A tryptophan on one strand of the thermostable hemolysin from Enterobacter kobei offers its broad indole ring to a binder, with a second tryptophan and several other aromatic residues in the same site. The binder here is a helical minibinder of 87 residues. Every structure is a prediction, and every verdict on binding is drawn from those models without any measurement.

Target sequence: MPPYTLKWLHGEYEQNDISALIRENYQQVYQASISRCMPWLIGLYDANGELKAASGVHIASQGSLYLEKYLDSPIEVTLSSRLSQSVSRAAIVEIGNFAARDGASARIMFAALCQVLTEYQFSWIVFTGTKKIRNTFHRLNLNPILIMPANPARLGNDAHEWGKYYQYDPQIMAGELAGGHSALRKVRTSS

Starting binder: SLMKYADKFLKANKDRKAFVLLLDFFTALYLYEKNKGTKKAEKARKEILKLIKKIKKQVRKLIKKRGYESKEDKELFEFLEKVKKEI

Predicted structure:
Amino acid sequence: MPPYTLKWLHGEYEQNDISALIRENYQQVYQASISRCMPWLIGLYDANGELKAASGVHIASQGSLYLEKYLDSPIEVTLSSRLSQSVSRAAIVEIGNFAARDGASARIMFAALCQVLTEYQFSWIVFTGTKKIRNTFHRLNLNPILIMPANPARLGNDAHEWGKYYQYDPQIMAGELAGGHSALRKVRTSS
Amino acid sequence: SLMKYADKFLKANKDRKAFVLLLDFFTALYLYEKNKGTKKAEKARKEILKLIKKIKKQVRKLIKKRGYESKEDKELFEFLEKVKKEI
């Protein structure tokens, strides 16, 4: 029996526990009142059915990514230039709107997300990571590429909804999914 | 849930193109239902029909590569036809 279950939900669906956890966490941690989550939400549920973590997902081939607001070029151009190799936009997924009940749940959530996205043949995750989120990645023995700080000036008026978020040193990061494969095998998922 | 058939198909077929097409399909279906009675619903309806064609094409491609039609393939085709008739 898998100890955890992942469930996917469209981010604009009416009141749901996944978006509630995200908004609650952002309000409590950052005093942020975010107006919209990412297009798809994923919840991590334990064996008792309790929601332990949540994240938003935005597939780059489906539209402009939120973190591209911080960039001068599209994410695939930025990554291709940084790596001196061609990176396909179709293989990139943004992860965001992250919330977890505790550190163990956060690590399990990241591992499960990476495992699922690898299974569906994506190659890269990209995210804006606060110091806490970046530390979680390092504890998984993942070495994401640091791209640049997430400068709130790039958001204009939208920056106000983020409260104190930018005090937590968010950085734009990219991780190659194949590179984290061995650390990801321990989480089983169902939906 | 309407995602039940998509989920069963995707678990049986780990295919990025099908995954993205099905996510786009459910987004369009949501927008159609949310905006019923407006011009936005008609735009969403056209997108759903376009996506149904693309999904069927991708599923047939996977069937050809695999060499047989699975139960999950058949159920997804039936579900897509039901949606097409209802919109």

At the start, the binder's second helix makes most of the contacts, running from R16, beside the target's A90 and Q121, past target W40 to Y30, beside the target's E12 and Y13. The first helix and the loop after it reach the target's E119 and Y120.

## Mutant 1: K11T

K11, on the binder's first helix, only grazes target Y120. With threonine there, predicted binding is essentially unchanged. The shorter side chain grazes the same tyrosine, so the lysine's length and charge seem to matter little. The starting design remains the running best.

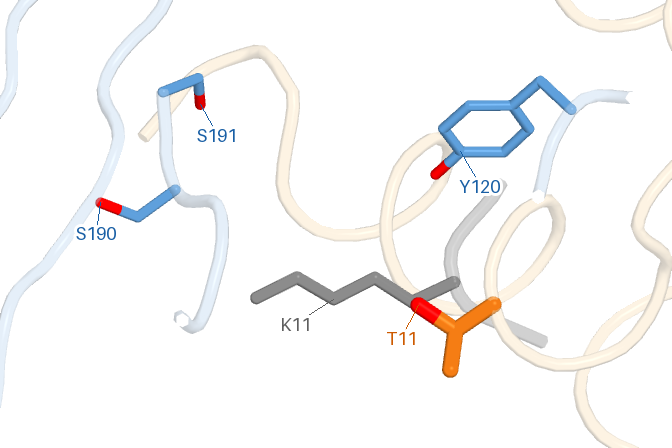
K11T near target Y120, S190 and S191, with the old side chain gray, the new one orange and target residues blue. These views use one predicted model apiece and draw its polar contacts as dashes; the text follows the consensus of the predictions, so the two can differ.

## Mutant 2: L23M

Binder L23, in the second helix, rests against target W40. The methionine mutant is predicted to bind about as well, and leucine stays. Methionine reaches the target's W8 and I59 as well as W40. A flexible hydrophobic chain apparently suits this patch, though the wider reach brings no gain.

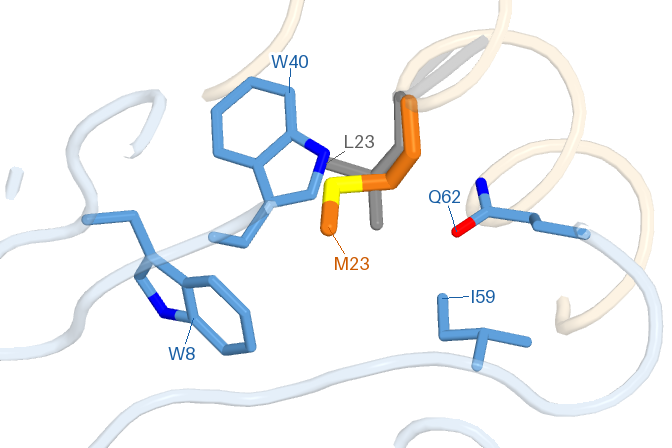
L23M with target W8, W40, I59 and Q62.

## Mutant 3: D24T

Next along the helix, binder D24 hydrogen-bonds to target Q62. Threonine here is predicted to bind far worse, and the model cannot place the binder reliably. A carboxylate is a good acceptor for a glutamine amide, and the neutral, branched threonine probably cannot reproduce that bond.

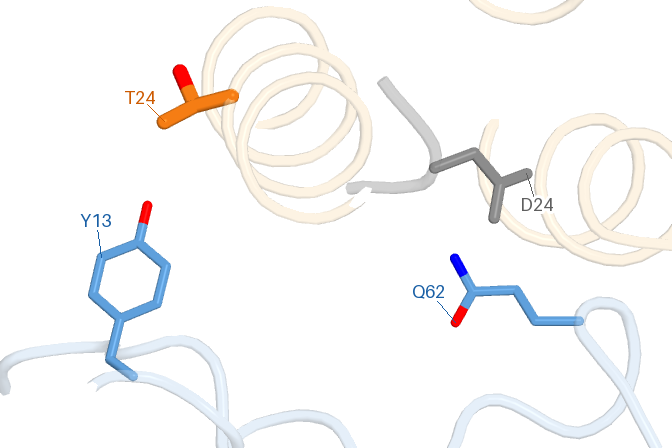
D24T laid onto the earlier design's pose, with target Y13 and Q62.

## Mutant 4: L31E

L31, farther along the binder's second helix, has no consistent contact with the target. The glutamate mutant is predicted to bind better and becomes the running best. The new carboxylate lies near target E12, a like charge, so the contacts do not explain the gain.

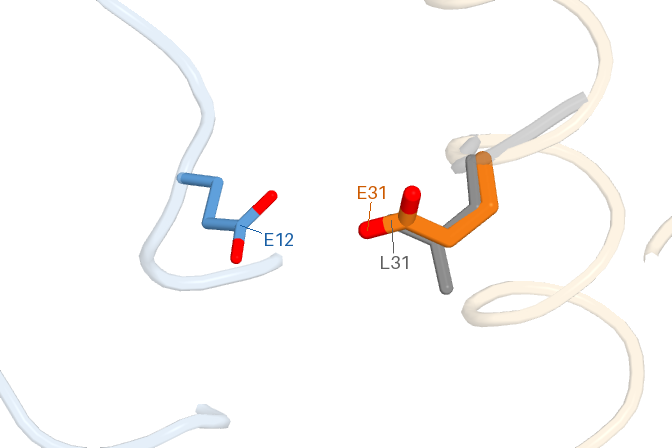
L31E beside target E12.

## Mutant 5: V20L

Binder V20 sits against the target's I59 and Q62. Lengthening it to leucine gives a design predicted to bind worse, so valine is kept. Leucine touches I59 but not Q62. Binder F19 also loses I59, and binder R16 loses its packing against target A91 and Q121. The extra bulk probably nudges this end of the helix out of place.

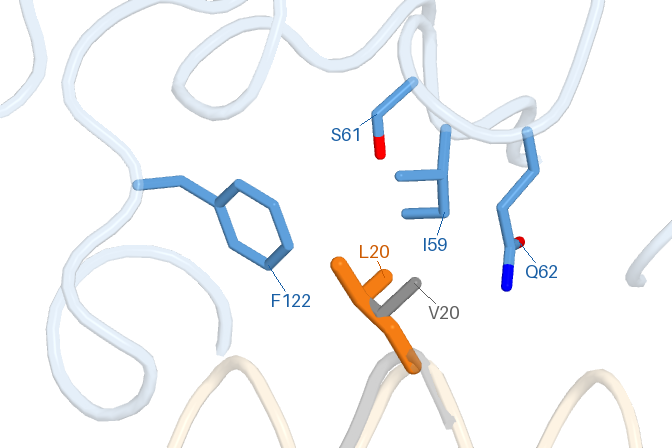
V20L with target I59, S61, Q62 and F122.

## Mutant 6: Y30H

In the running best, binder Y30 lies against the target's H10, E12 and Y13. Histidine makes no appreciable difference to predicted binding and is not adopted. It keeps H10 and Y13 and trades E12 for E14, suggesting that a smaller aromatic ring can do much the same job.

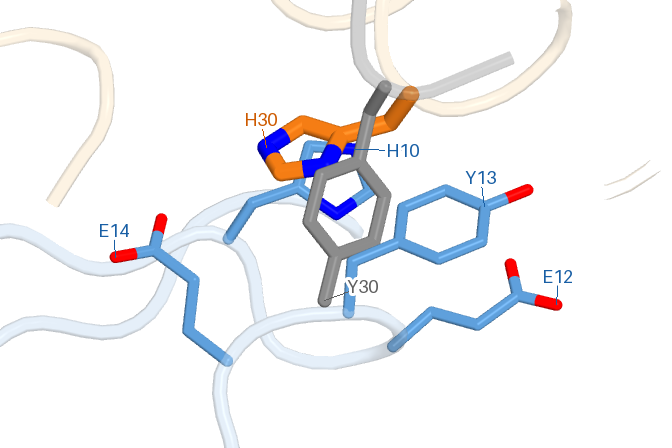
Y30H with target H10, E12, Y13 and E14.

## Mutant 7: R16D

R16, at the start of the binder's second helix, hydrogen-bonds to the backbone of target A90 and Q121 and presses against those residues, A91 and F122. The aspartate mutant is predicted to bind far worse, with no dependable docked arrangement. Arginine has the reach and the donors to engage backbone carbonyls, whereas a short, negative side chain offers neither, which likely costs the binder an anchor.

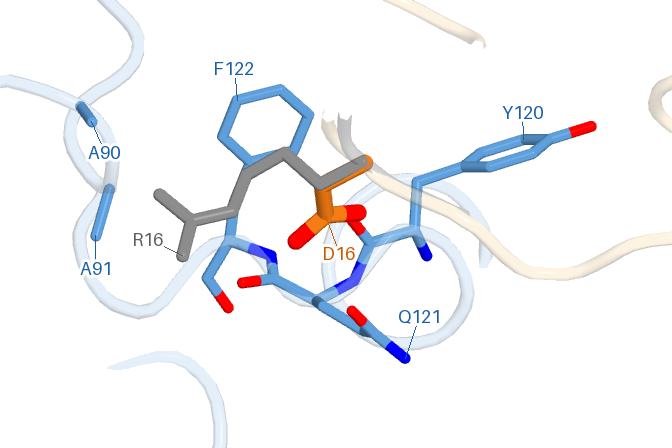
R16D laid onto the earlier design's pose, with target A90, A91, Y120, Q121 and F122.

## Mutant 8: K11R

This substitution puts arginine at binder K11, which still only brushes target Y120. Predicted binding holds level, and lysine stays. Arginine brushes the same residue, apparently finding no useful partner for its guanidinium group.

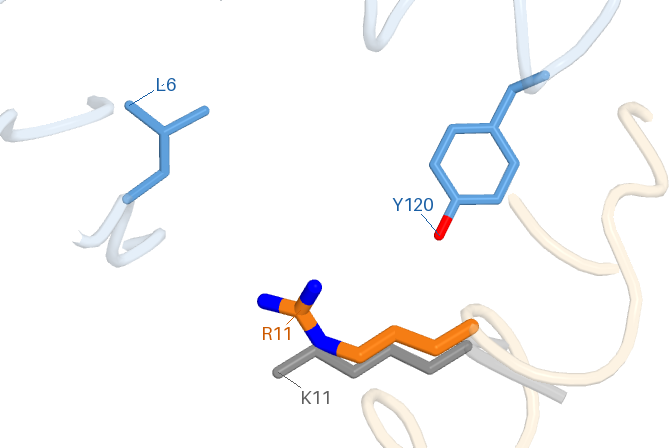
K11R near target L6 and Y120.

## Mutant 9: E47K

E47, on the binder's third helix, makes no lasting contact with the target. Reversing its charge yields a mutant predicted to bind better, which takes over as the running best. The lysine also stays clear of the target, although binder E31 now leans on target Y13. The effect may be indirect, through overall charge or the binder's own fold, but the contacts cannot settle that.

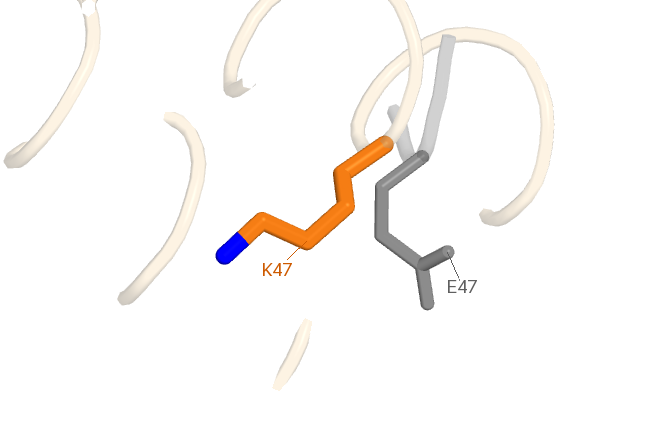
E47K, with no target residue close enough to be drawn.

## Mutant 10: L23I

Here isoleucine replaces binder L23, the leucine lying on target W40. It is predicted to bind worse and is set aside. Isoleucine touches the target's W40 and I59, and contacts appear elsewhere too: binder S1 bonds to the backbone of target W8, while binder T27 and Y30 reach W40. More contacts need not mean a better fit. Since methionine is tolerated, the trouble may be isoleucine's branching next to the helix backbone.

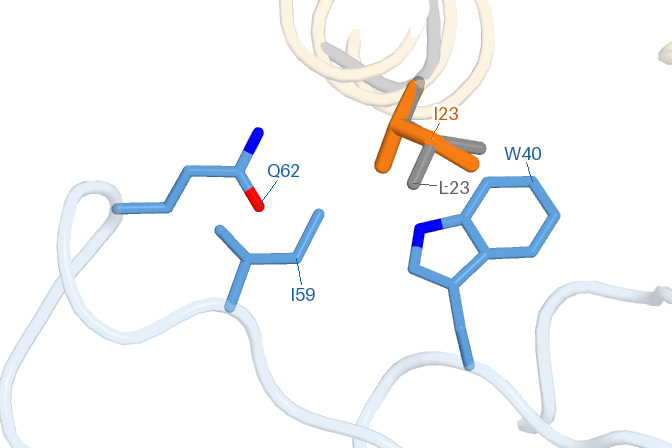
L23I with target W40, I59 and Q62.

## Mutant 11: Y30E

Binder Y30 now lies against the target's H10, Y13 and E14, and hydrogen-bonds to E14. With glutamate in its place, the design is predicted to bind far worse. The new residue touches and bonds to H10 alone, and binder E31 loses target Y13. Removing the ring while bringing negative charge toward the target's E12 and E14 is a plausible double penalty.

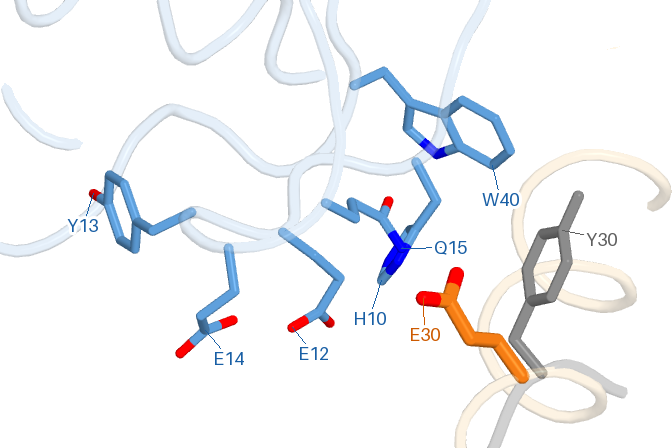
Y30E with target H10, E12, Y13, E14, Q15 and W40.

## Mutant 12: Y30R

Arginine is the next replacement for binder Y30 and its contacts with target H10, Y13 and E14. This mutant is predicted to bind worse, so tyrosine remains. Arginine retains only Y13 and forms no salt bridge with the nearby glutamates. Taken with histidine and glutamate, this suggests that the position needs an aromatic ring more than a complementary charge.

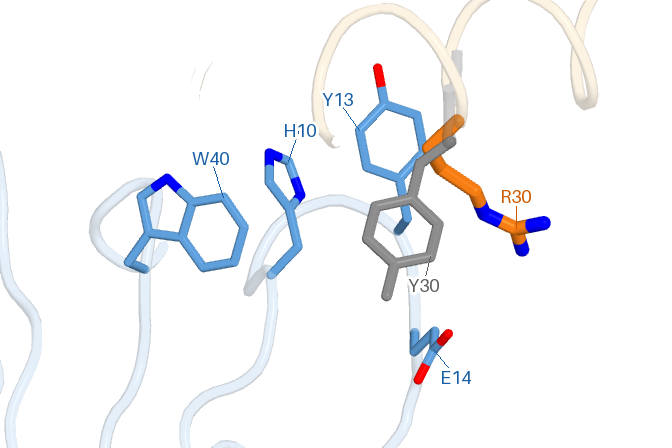
Y30R with target H10, Y13, E14 and W40.

## Mutant 13: N13Y

N13, in the loop between the binder's first two helices, has only a glancing contact with target Y120. The tyrosine mutant is predicted to bind far better and is the new running best.

The tyrosine itself hardly meets Y120 either, and the changes lie elsewhere. On the binder's first helix, M3 gains target Y13, A6 gains target W40 and D7 gains target K7. Binder L10 and K14 give up their packing against Y120, and K14 loses its backbone hydrogen bond to target Q121. The likely reading is that the substitution reseats the first helix along the target's strands, though how it does so is unclear.

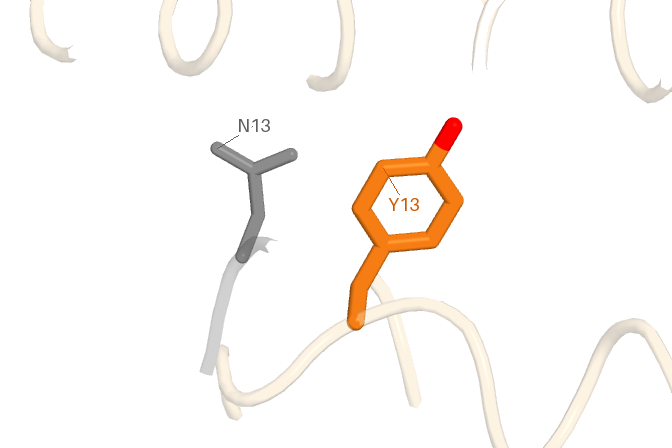
N13Y, with no target residue close enough to be drawn.

## Mutant 14: D15K

Binder D15, in the same loop, skims the target's E119, Y120 and Q121. Swapping it for lysine leaves predicted binding about where it was, and aspartate is retained. Lysine skims Y120 and Q121 without pairing with E119. Elsewhere, binder S1 gains target Y13 and binder R16 loses a backbone hydrogen bond to Q121. Charge seems unimportant at this marginal position.

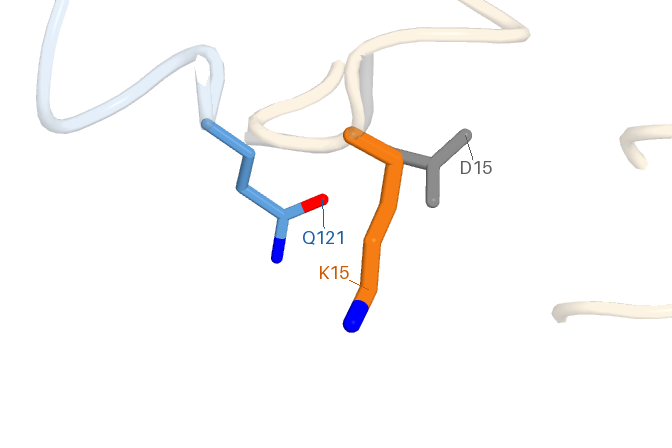
D15K beside target Q121.

## Mutant 15: F26W

F26, on the binder's second helix, sits against target W40 in the running best. Tryptophan is predicted to bind neither better nor worse and is not carried forward. It meets the same W40, while binder V20 picks up target F122. Phenylalanine probably already supplies all the ring surface that is useful here.

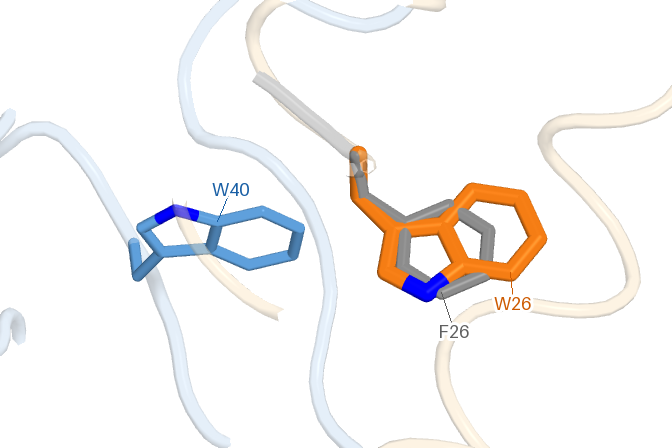
F26W against target W40.

## Mutant 16: L10I

Binder L10 now nestles against the target's W8 and W40, with a backbone hydrogen bond to target Y120. The prediction for isoleucine is much the same, so leucine stays. Isoleucine keeps both tryptophans, though the hydrogen bond is absent. Hydrophobic bulk seems to count for more than exact shape at this position.

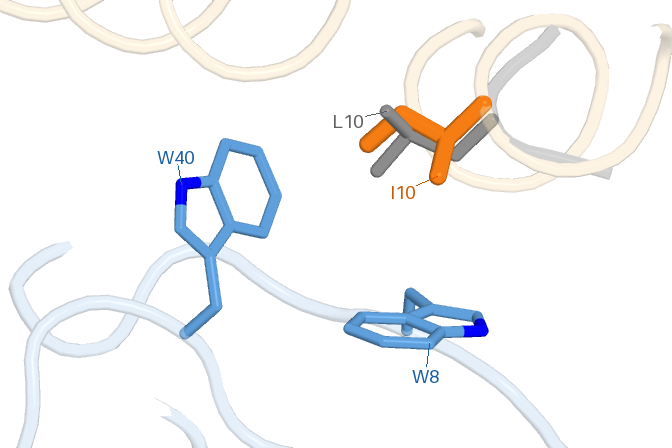
L10I with target W8 and W40.

## Mutant 17: K11Q

Binder K11 by now hydrogen-bonds to the backbone of target L6 and touches target W8 and S191. Glutamine produces no real change in predicted binding, and the running best stands. It preserves the L6 bond and the W8 contact but not S191, while binder V20 gains target F122 and binder D24 packs against target Q62. A neutral donor appears to serve as well as a charged one.

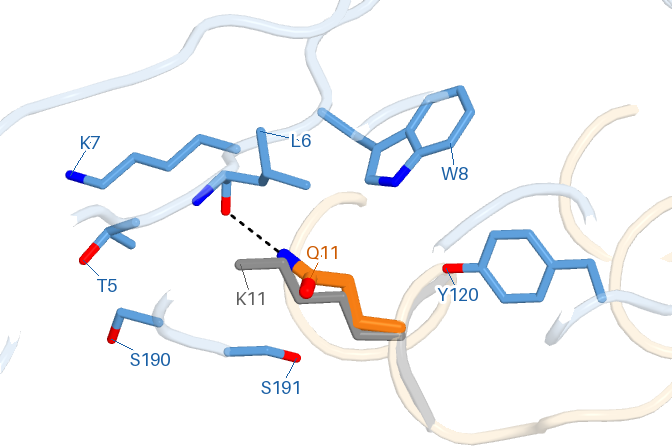
K11Q with target T5, L6, K7, W8, Y120, S190 and S191.

## What this target wants

The best design overall carries L31E, E47K and N13Y. It is predicted to bind far better than the starting design, and its interface is modelled with confidence.

Final binder: SLMKYADKFLKAYKDRKAFVLLLDFFTALYEYEKNKGTKKAEKARKKILKLIKKIKKQVRKLIKKRGYESKEDKELFEFLEKVKKEI

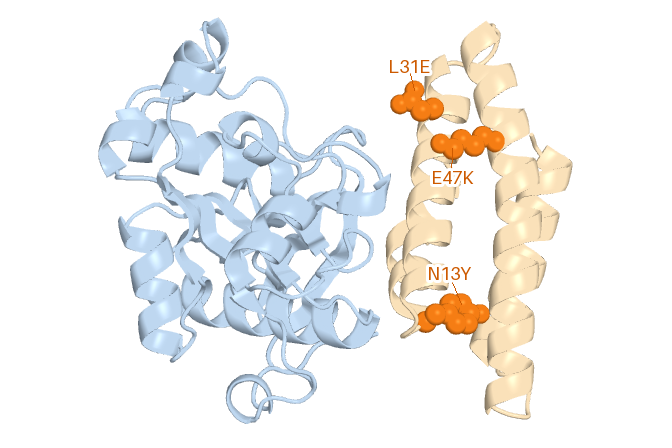
The final complex, with the target pale blue, the binder pale orange and the side chains that differ from the start as orange spheres.

The predictions favor a hydrophobic face over the target's W8, W40 and I59, supplied by binder A6, L10, F19, L23 and F26. Position 10 accepts leucine or isoleucine, position 23 leucine or methionine, and position 26 phenylalanine or tryptophan. Around that face, the models favor arginine at binder position 16 for the backbone of target A90 and Q121, a compact valine at 20 and aspartate at 24 for target Q62, and an aromatic ring at 30 beside target H10. Binder positions 11 and 15 tolerate the substitutions tried.

The substitutions to avoid, by these predictions, are aspartate at binder position 16, leucine at 20, isoleucine at 23, threonine at 24, and glutamate or arginine at 30. All the predicted gains come from positions that had little or no target contact: tyrosine at 13, glutamate at 31 and lysine at 47. The models thus favor preserving the anchors of the second helix while varying the residues that may influence how the helices sit.